Scientist: The target is an Acinetobacter type I secretion C-terminal target domain-containing protein, possibly just one domain of it: MINIDQVNQILNYADDPADNLLQGGAGDDILTGGAGADTAIYYLLNNADATGGNGTYTWTDFNAVEGDTIDVSALLSDQAVDASNLGNYITLEQRGDDTVVTIDRDGSDTNTTFARADLLILQNVDSATLQLDDIIKYNPI

The starting design is an 87-residue minibinder: PSLLDLFRMALELVRRGASIIEIMRIERMMVKRVLREYGEIYASLIERLFHILLAAMIKGDPKGKRRAYEAMERIYEIYKADEEANQ

Predicted starting complex, target first:
Amino acid sequence: MINIDQVNQILNYADDPADNLLQGGAGDDILTGGAGADTAIYYLLNNADATGGNGTYTWTDFNAVEGDTIDVSALLSDQAVDASNLGNYITLEQRGDDTVVTIDRDGSDTNTTFARADLLILQNVDSATLQLDDIIKYNPI
Amino acid sequence: PSLLDLFRMALELVRRGASIIEIMRIERMMVKRVLREYGEIYASLIERLFHILLAAMIKGDPKGKRRAYEAMERIYEIYKADEEANQ
């Protein structure tokens, strides 16, 4: 009916293999981006928790020097986020050898809708080497 | 809206410079529709199309965005021709 090979040829021509978009879906999935500037993108799957139903992913080879980023804009789309308040929503915590990205979707200290949750584990990344505004995409106006 | 309607809506959103949020929203609608009507293999191809588009948009790569838009047009025509053949 639909020719899969024809669709694959069209997509192969359009694709830039250095530009990877990483999506794990629901559950605690493992992400590997490889070389290049990769983006872990979070879809709002549901409103069960602060992760938007994604759970907590592990990114095994995150590298900020290569331009790897995390796009949380869909999870924060109902908030007025900017560089001055981003830290109310997203924090970086060192846990052993790893950096954990946490999210508070309402950005308040009273947790009126969702408890703060672990969004992403960056394996073998020292949080002291990171700048939040450099690695987090939040779709500023 | 039909699957062809969703393709036309997605093409229009890209043409008018819609945000990644709007693009992600239409993607989810299309993937659900294709999964139901055609199955997992076809849904994964739609996901790949949108991932190519979104990657270009996030990087600010206008050439990549144009290539993804053109791919979407060509894939839309394939689905349109298939639906017309079943008429």
């Amino acid at each position: 009916m639909i020719n899969i090979d024809q669709v694959n040829q069209i997509l192969n021509y359009a694709d830039d293999p250095a530009d990877n978009l990483l999506q794990g879906g629901a559950g605690d999935d493992i992400l590997t981006g490889g070389a290049g500037a990769d983006t872990a993108i979070y879809y709002l799957l549901n409103n069960a928790d602060a992760t938007g139903g994604n759970g907590t992913y592990t990114w095994t080879d995150f590298n900020a020097v290569e331009g790897d980023t995390i796009d949380v804009s869909a999870l924060l789309s109902d908030q007025a986020v900017d560089a001055s308040n981003l830290g109310n929503y997203i924090t970086l915590e060192q846990r052993g050898d790893d950096t954990v990205v946490t999210i508070d979707r309402d950005g308040s200290d009273t947790n009126t809708t969702f408890a703060r949750a672990d969004l992403l584990i960056l394996q073998n990344v020292d949080s002291a080497t990171l700048q939040l505004d450099d690695i987090i995409k939040y779709n500023p106006i | 809206p039909s699957l062809l309607d969703l393709f036309r809506m997605a093409l229009e959103l890209v043409r008018r410079g819609a945000s990644i949020i709007e693009i992600m929203r239409i993607e989810r609608m299309m993937v659900k529709r294709v999964l139901r009507e055609y199955g997992e293999i076809y849904a994964s191809l739609i996901e790949r199309l949108f991932h190519i588009l979104l990657a270009a948009m996030i990087k600010g790569d206008p050439k990549g965005k144009r290539r993804a838009y053109e791919a979407m047009e060509r894939i839309y025509e394939i689905y349109k021709a298939d639906e017309e053949a079943n008429q």

How does it sit?

Colleague: Binder helix 2 lies against target I41, Y43, S73 and A74. Helices 3 and 4 cover the target's N-terminal stretch, including I2, I4, V7, I10 and L11, and helix 3 continues toward target L21 and T39. Every structure and effect we discuss is computed by structure prediction, with no binding measured.

Scientist: Each step mutates the parent sequence, meaning the best design so far. Binder I20, in helix 2, only grazes target D71 and S73. Does I20L bind more tightly?

Colleague: No, predicted binding is essentially unchanged, so the parent stays. Leucine brushes the same residues and target I41. Such light contact probably does little to distinguish similarly sized hydrophobic side chains.

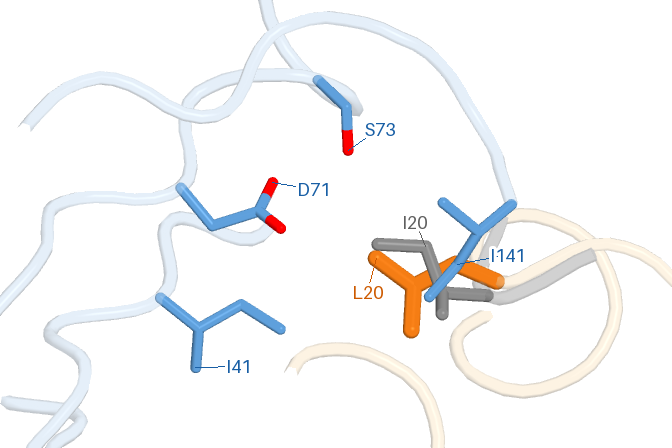
I20L near target I41, D71, S73 and I141, with the old side chain gray, the new one orange and target residues blue. Here and below, any dashes link polar atoms that lie close in one sampled model; the text goes by what most predictions agree on, which may be fewer bonds.

Scientist: Next door, binder I21 rests on target S73 and A74. Is I21S an improvement?

Colleague: No, it's predicted to be a large step backward, with no reliable binding pose. Small, polar serine presumably cannot replace the hydrophobic cover that isoleucine gives this short target helix.

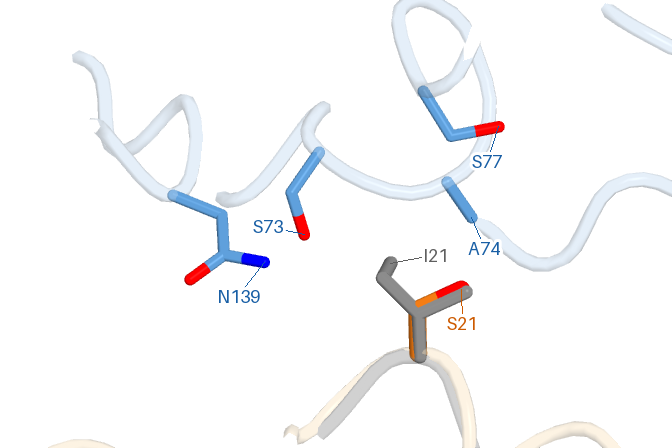
I21S overlaid on the parent's pose, with target S73, A74 and S77.

Scientist: Binder M24, also in helix 2, nestles against target I41, Y43 and A74. Does M24A reduce affinity?

Colleague: Yes, predicted affinity falls sharply, and the binder has no convincing placement. Alanine is probably too short to fill the space between those residues.

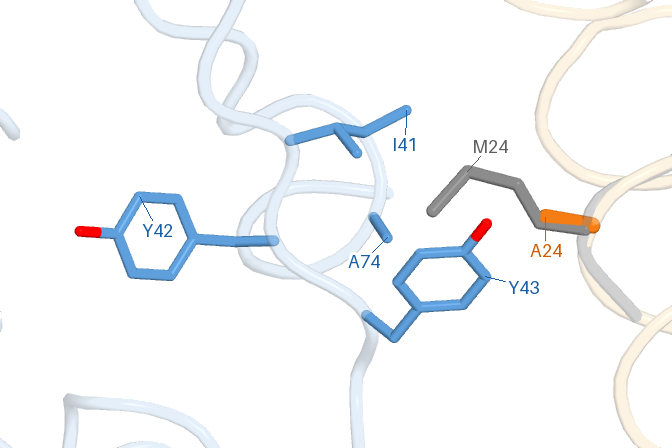
M24A overlaid on the parent's pose, with target I41, Y43 and A74.

Scientist: In helix 3, binder H51 touches target L21 and hydrogen-bonds to Q23 and Y43. Does H51F bind more tightly?

Colleague: No, modelled binding is much weaker, and the pose becomes uncertain. Phenylalanine keeps a ring but lacks histidine's hydrogen-bonding nitrogens, which this partly polar site seems to need.

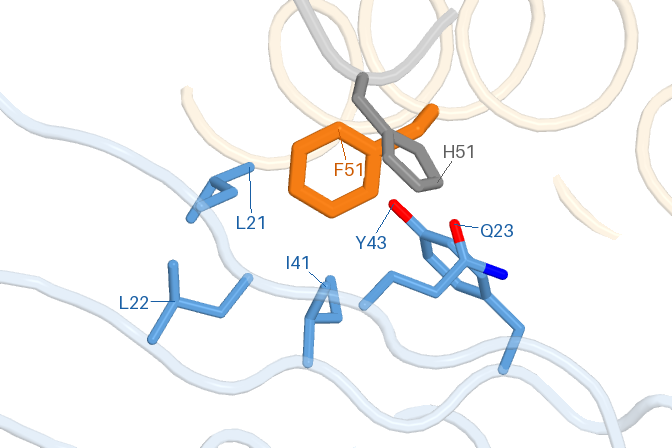
H51F beside target L21, Q23 and Y43.

Scientist: Binder R48, in the same helix, lies on target L11, hydrogen-bonds to N12 and forms a salt bridge with D15. Is R48I an improvement?

Colleague: No, the prediction is far worse and yields no trustworthy complex. Isoleucine is hydrophobic, like arginine's stem, but the loss of reach and of the charged tip is likely costly.

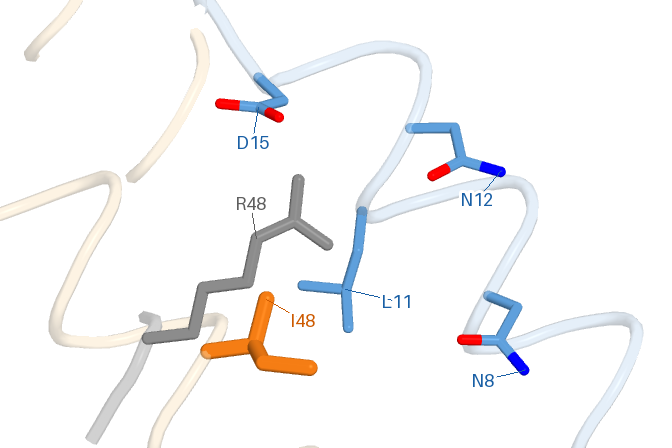
R48I beside target L11, N12 and D15.

Scientist: Farther along helix 3, binder I58 contacts target T39. Does I58V reduce affinity?

Colleague: No, it raises predicted affinity greatly, and this becomes the parent sequence. Valine touches target L21 and I141 as well as T39. Binder I21 gains contact with target P140, binder A55 with target L21, and binder R28 hydrogen-bonds to the backbone of target L45, although binder H51 loses its bond to target Y43. Trimming a carbon may let the binder settle more snugly.

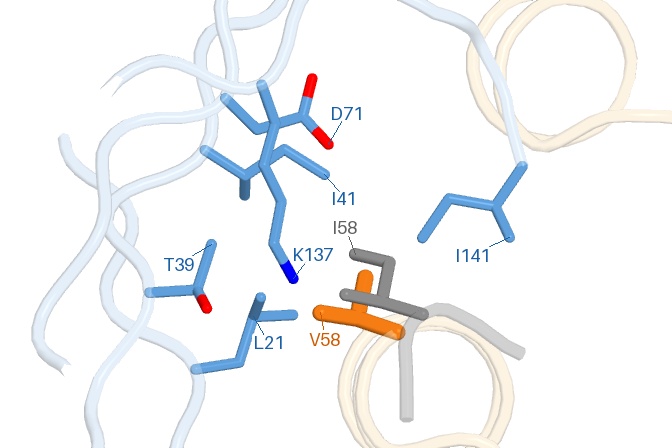
I58V among target L21, T39 and I141.

Scientist: Its neighbor, binder M57, just skims the target's C-terminal I141. Does M57H bind more tightly?

Colleague: Yes, it's predicted to bind more tightly, so the parent now carries M57H+I58V. Histidine lies against I141 and hydrogen-bonds to its backbone, probably helping to secure the target's tail. Binder I20 now also packs against target I41 and P140, while binder I21 leaves target S77 and binder V58 leaves target L21.

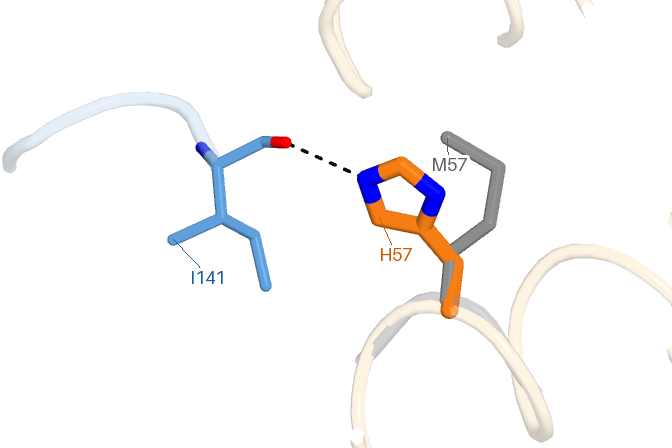
M57H next to target I141.

Scientist: In this parent, binder H51 hydrogen-bonds to target D19 and Q23 and presses on L21 and Q23. Is H51N an improvement?

Colleague: No, it's a big predicted setback. Asparagine keeps only the L21 contact, and a salt bridge gained between binder K59 and target D19 doesn't compensate. Taken with H51F, this suggests the site needs histidine's combination of ring shape and polarity.

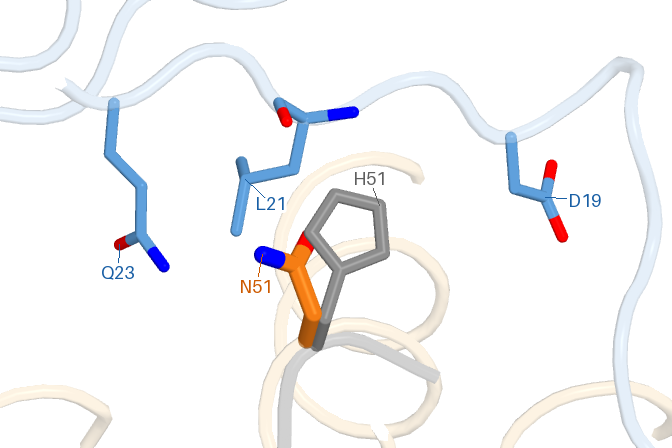
H51N beside target D19, L21 and Q23.

Scientist: In helix 4, binder Y79 leans on target I2. Does Y79W reduce affinity?

Colleague: Yes, it reduces the expected affinity. Tryptophan still touches I2, and binder L54 gains contact with target Y43, but binder Y38 loses its hold on I2. The larger ring may disturb the packing around that residue.

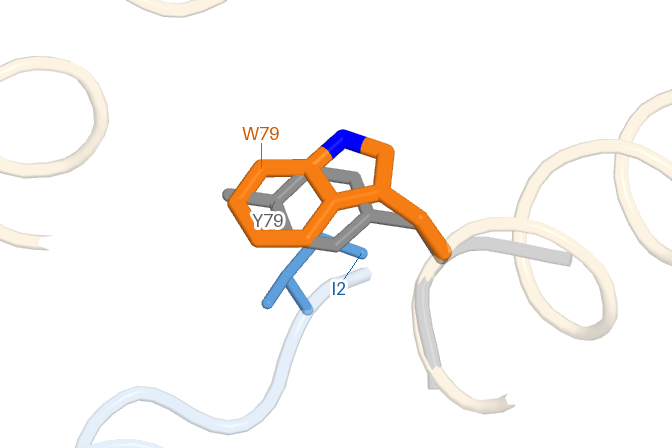
Y79W next to target I2.

Scientist: Back in helix 2, binder R28 lies along target Y43 and L45 and hydrogen-bonds to the backbone of target L44 and L45. Does R28Y bind more tightly?

Colleague: No, computed binding is weaker. Tyrosine makes no lasting contact with the target, and binder I20 loses target P140. A rigid ring probably cannot follow this loop as arginine's flexible chain and hydrogen-bond donors do.

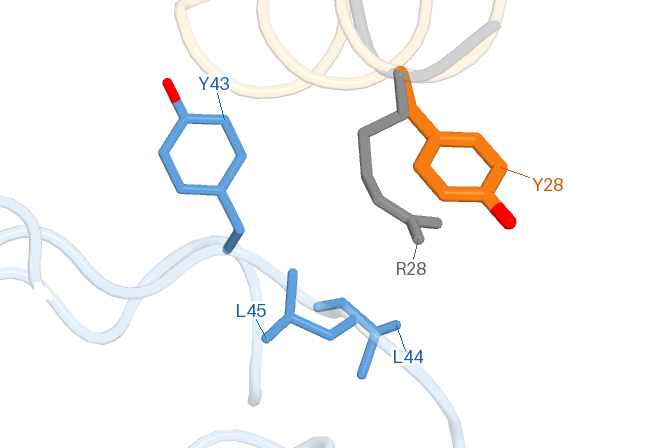
R28Y near target Y43, L44 and L45.

Scientist: Binder I75, in helix 4, covers target V7, I10 and L11. Is I75M an improvement?

Colleague: No, it's predicted to be on par, so isoleucine stays. Methionine keeps V7 and L11 but drops I10, while binder I21 picks up target S77 and binder V58 picks up target I141. This hydrophobic patch appears to tolerate some change of shape.

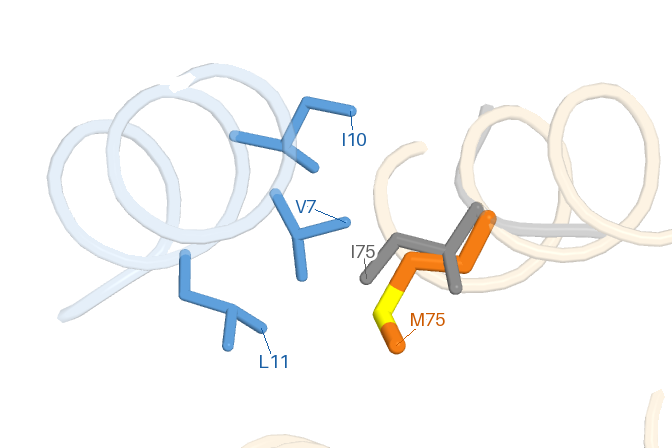
I75M against target V7, I10 and L11.

Scientist: Binder D82, later in that helix, touches target M1 and I2. Does D82F reduce affinity?

Colleague: No, it leaves predicted affinity about as is, and isn't kept. Phenylalanine meets the same residues. A hydrophobic ring might seem a better partner for them, but the contacts don't explain why it brings no gain.

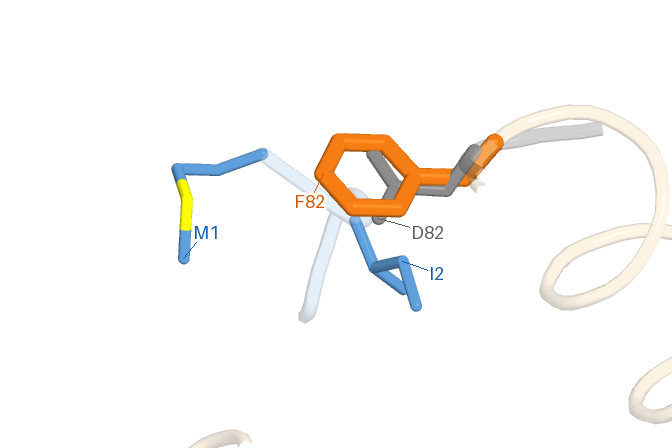
D82F beside target M1 and I2.

Scientist: Binder E27, in helix 2, sits against target Y43 and hydrogen-bonds to it. Does E27A bind more tightly?

Colleague: No, predicted binding is far weaker, with no dependable pose. Alanine removes both the carboxylate that pairs with tyrosine and most of the packing surface, and either loss could matter.

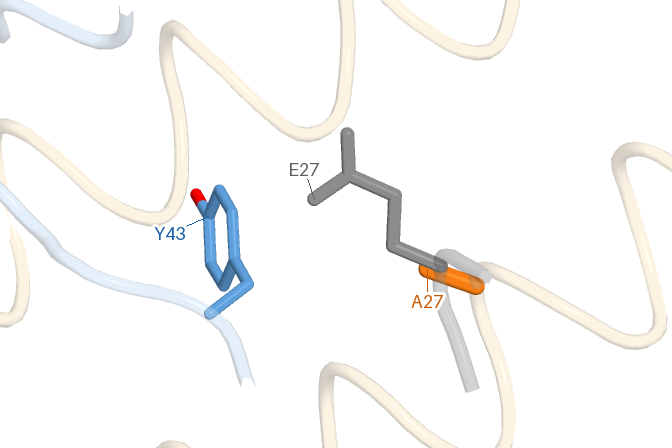
E27A near target Y43.

Scientist: The binder's own I41, in helix 3, contacts target I4. Is I41V an improvement?

Colleague: No, it comes out level in the prediction, and the parent is retained. Valine still reaches I4, so the extra carbon seems dispensable.

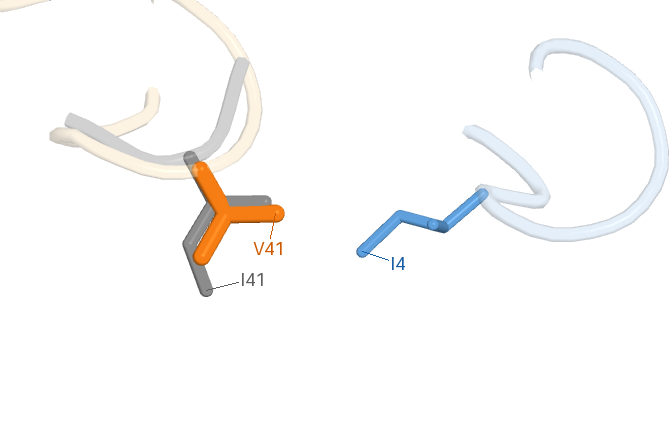
Binder I41V next to target I4.

Scientist: Binder R67, in helix 4, rests against target A14. Does R67H reduce affinity?

Colleague: Yes, the modelled drop is large, even though histidine still touches A14. Elsewhere, binder H51 loses its bond to target D19 and its packing on Q23, and bonds to the backbone of target L21. Binder V58 and K59 gain packing on target K137 and D19, respectively. Helix 3 may be sitting less favorably, but the local contact doesn't explain the loss.

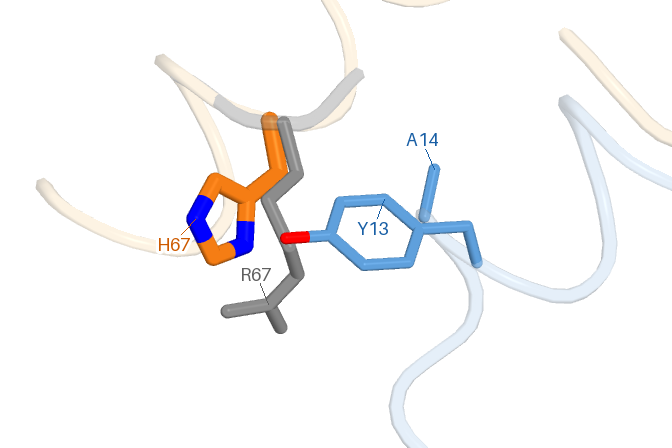
R67H beside target Y13 and A14.

Scientist: Binder Y42, in helix 3, packs against target I2 and I4 and hydrogen-bonds to the I2 backbone. Does Y42Q bind more tightly?

Colleague: No, binding is expected to be much weaker. Glutamine retains only I4, and binder K59 loses its salt bridge to target D16. Tyrosine probably suits this spot because its ring covers the isoleucines while its hydroxyl reaches the backbone.

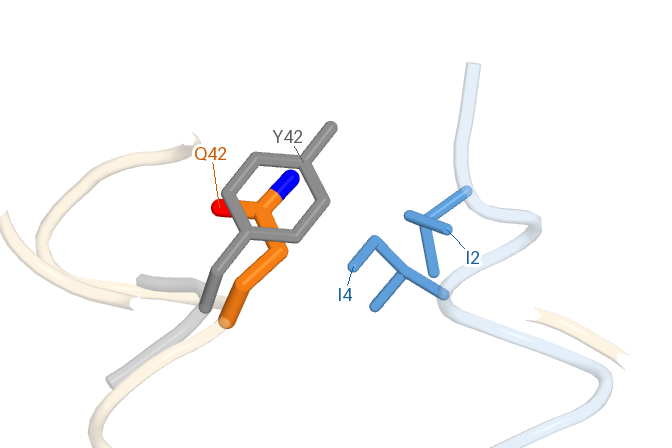
Binder Y42Q beside target I2 and I4.

Scientist: Binder M24 still sits among target I41, Y43 and A74. Is M24L an improvement?

Colleague: No, it's a major predicted step backward, without a credible pose. Leucine is hydrophobic and similar in size, but shorter and branched. Together with M24A, that suggests a need for methionine's reach and flexibility.

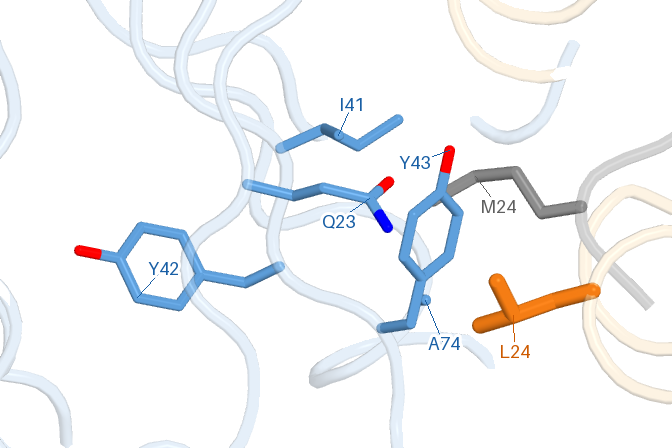
M24L among target I41, Y43 and A74.

Scientist: Binder I20 now packs against target I41, P140 and I141. Does I20W reduce affinity?

Colleague: Yes, predicted affinity drops steeply. Tryptophan touches target I41, Y43, A74 and I141, and binder L54 gains target L21, I41 and Y43. However, binder M24 loses target I41 and A74, and binder E27 loses its hydrogen bond to target Y43. Leucine was tolerated in the starting design, whereas this bulky ring seems to displace more valuable interactions.

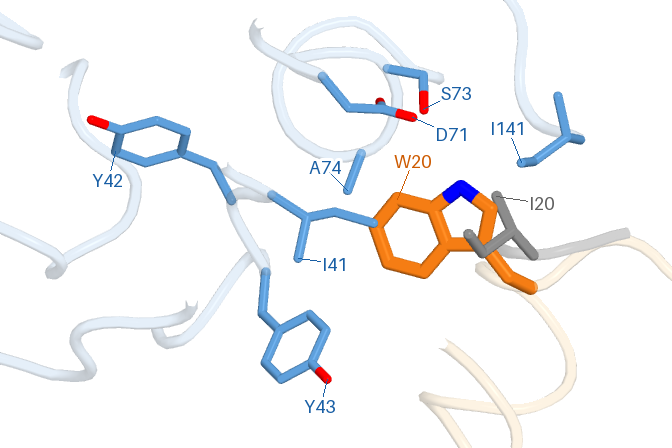
I20W among target I41, Y43, A74 and I141.

Scientist: Binder Y79 remains against target I2. Does Y79D bind more tightly?

Colleague: No, computed binding is far weaker, and no well-defined pose emerges. Aspartate puts a short, charged group beside a hydrophobic residue. With Y79W also worse, the site seems to prefer a ring of tyrosine's size.

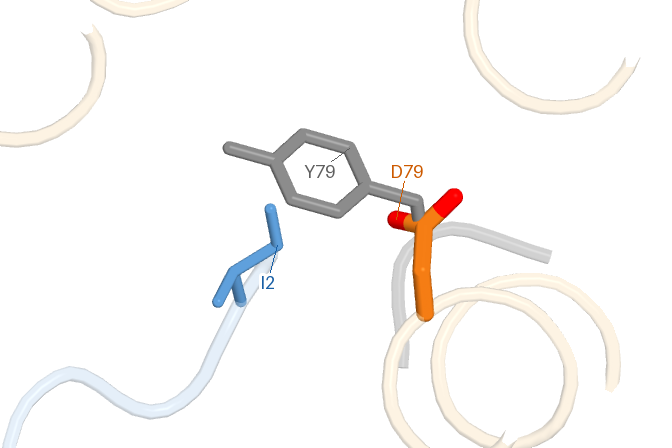
Y79D near target I2.

Scientist: Which design is best overall?

Colleague: M57H+I58V, which has a confidently modelled interface and is predicted to bind far better than the start: PSLLDLFRMALELVRRGASIIEIMRIERMMVKRVLREYGEIYASLIERLFHILLAAHVKGDPKGKRRAYEAMERIYEIYKADEEANQ

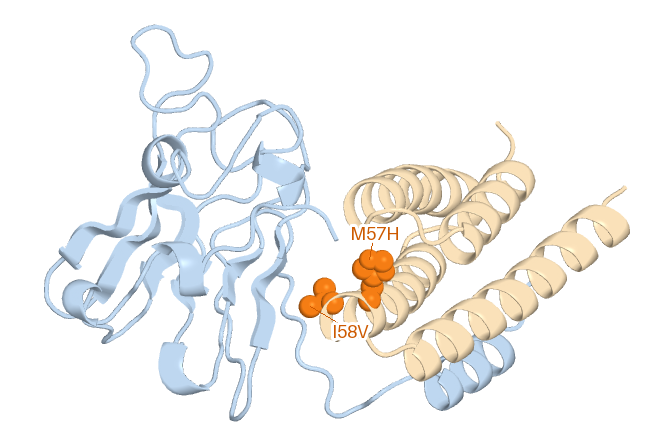
The final complex, with the target pale blue, the binder pale orange and the side chains that differ from the start as orange spheres.

Scientist: So what does this target want from a binder?

Colleague: Around target I41, Y43 and A74, the predictions favor a closely fitted helix 2. The binder needs hydrophobic bulk at I21, a long, flexible M24, E27 to hydrogen-bond with target Y43, and R28 to reach the adjoining loop's backbone.

Along the target's N-terminal stretch, they favor binder Y42 and Y79 against target I2, and binder R48 spanning target L11, N12 and D15. Binder R67 is also preferred over histidine, for less clear reasons. Near target L21, T39 and the tail, they favor binder H51 for polar contacts, the compact V58, and H57 to engage the backbone of target I141.

Binder positions 41, 75 and 82 tolerate the replacements tried, as does 20 with leucine in the starting design. The predictions argue against tryptophan at binder 20 or 79, against removing the hydrogen-bonding groups at 27, 42, 48 or 51, and against assuming that similar size makes a safe swap at 24.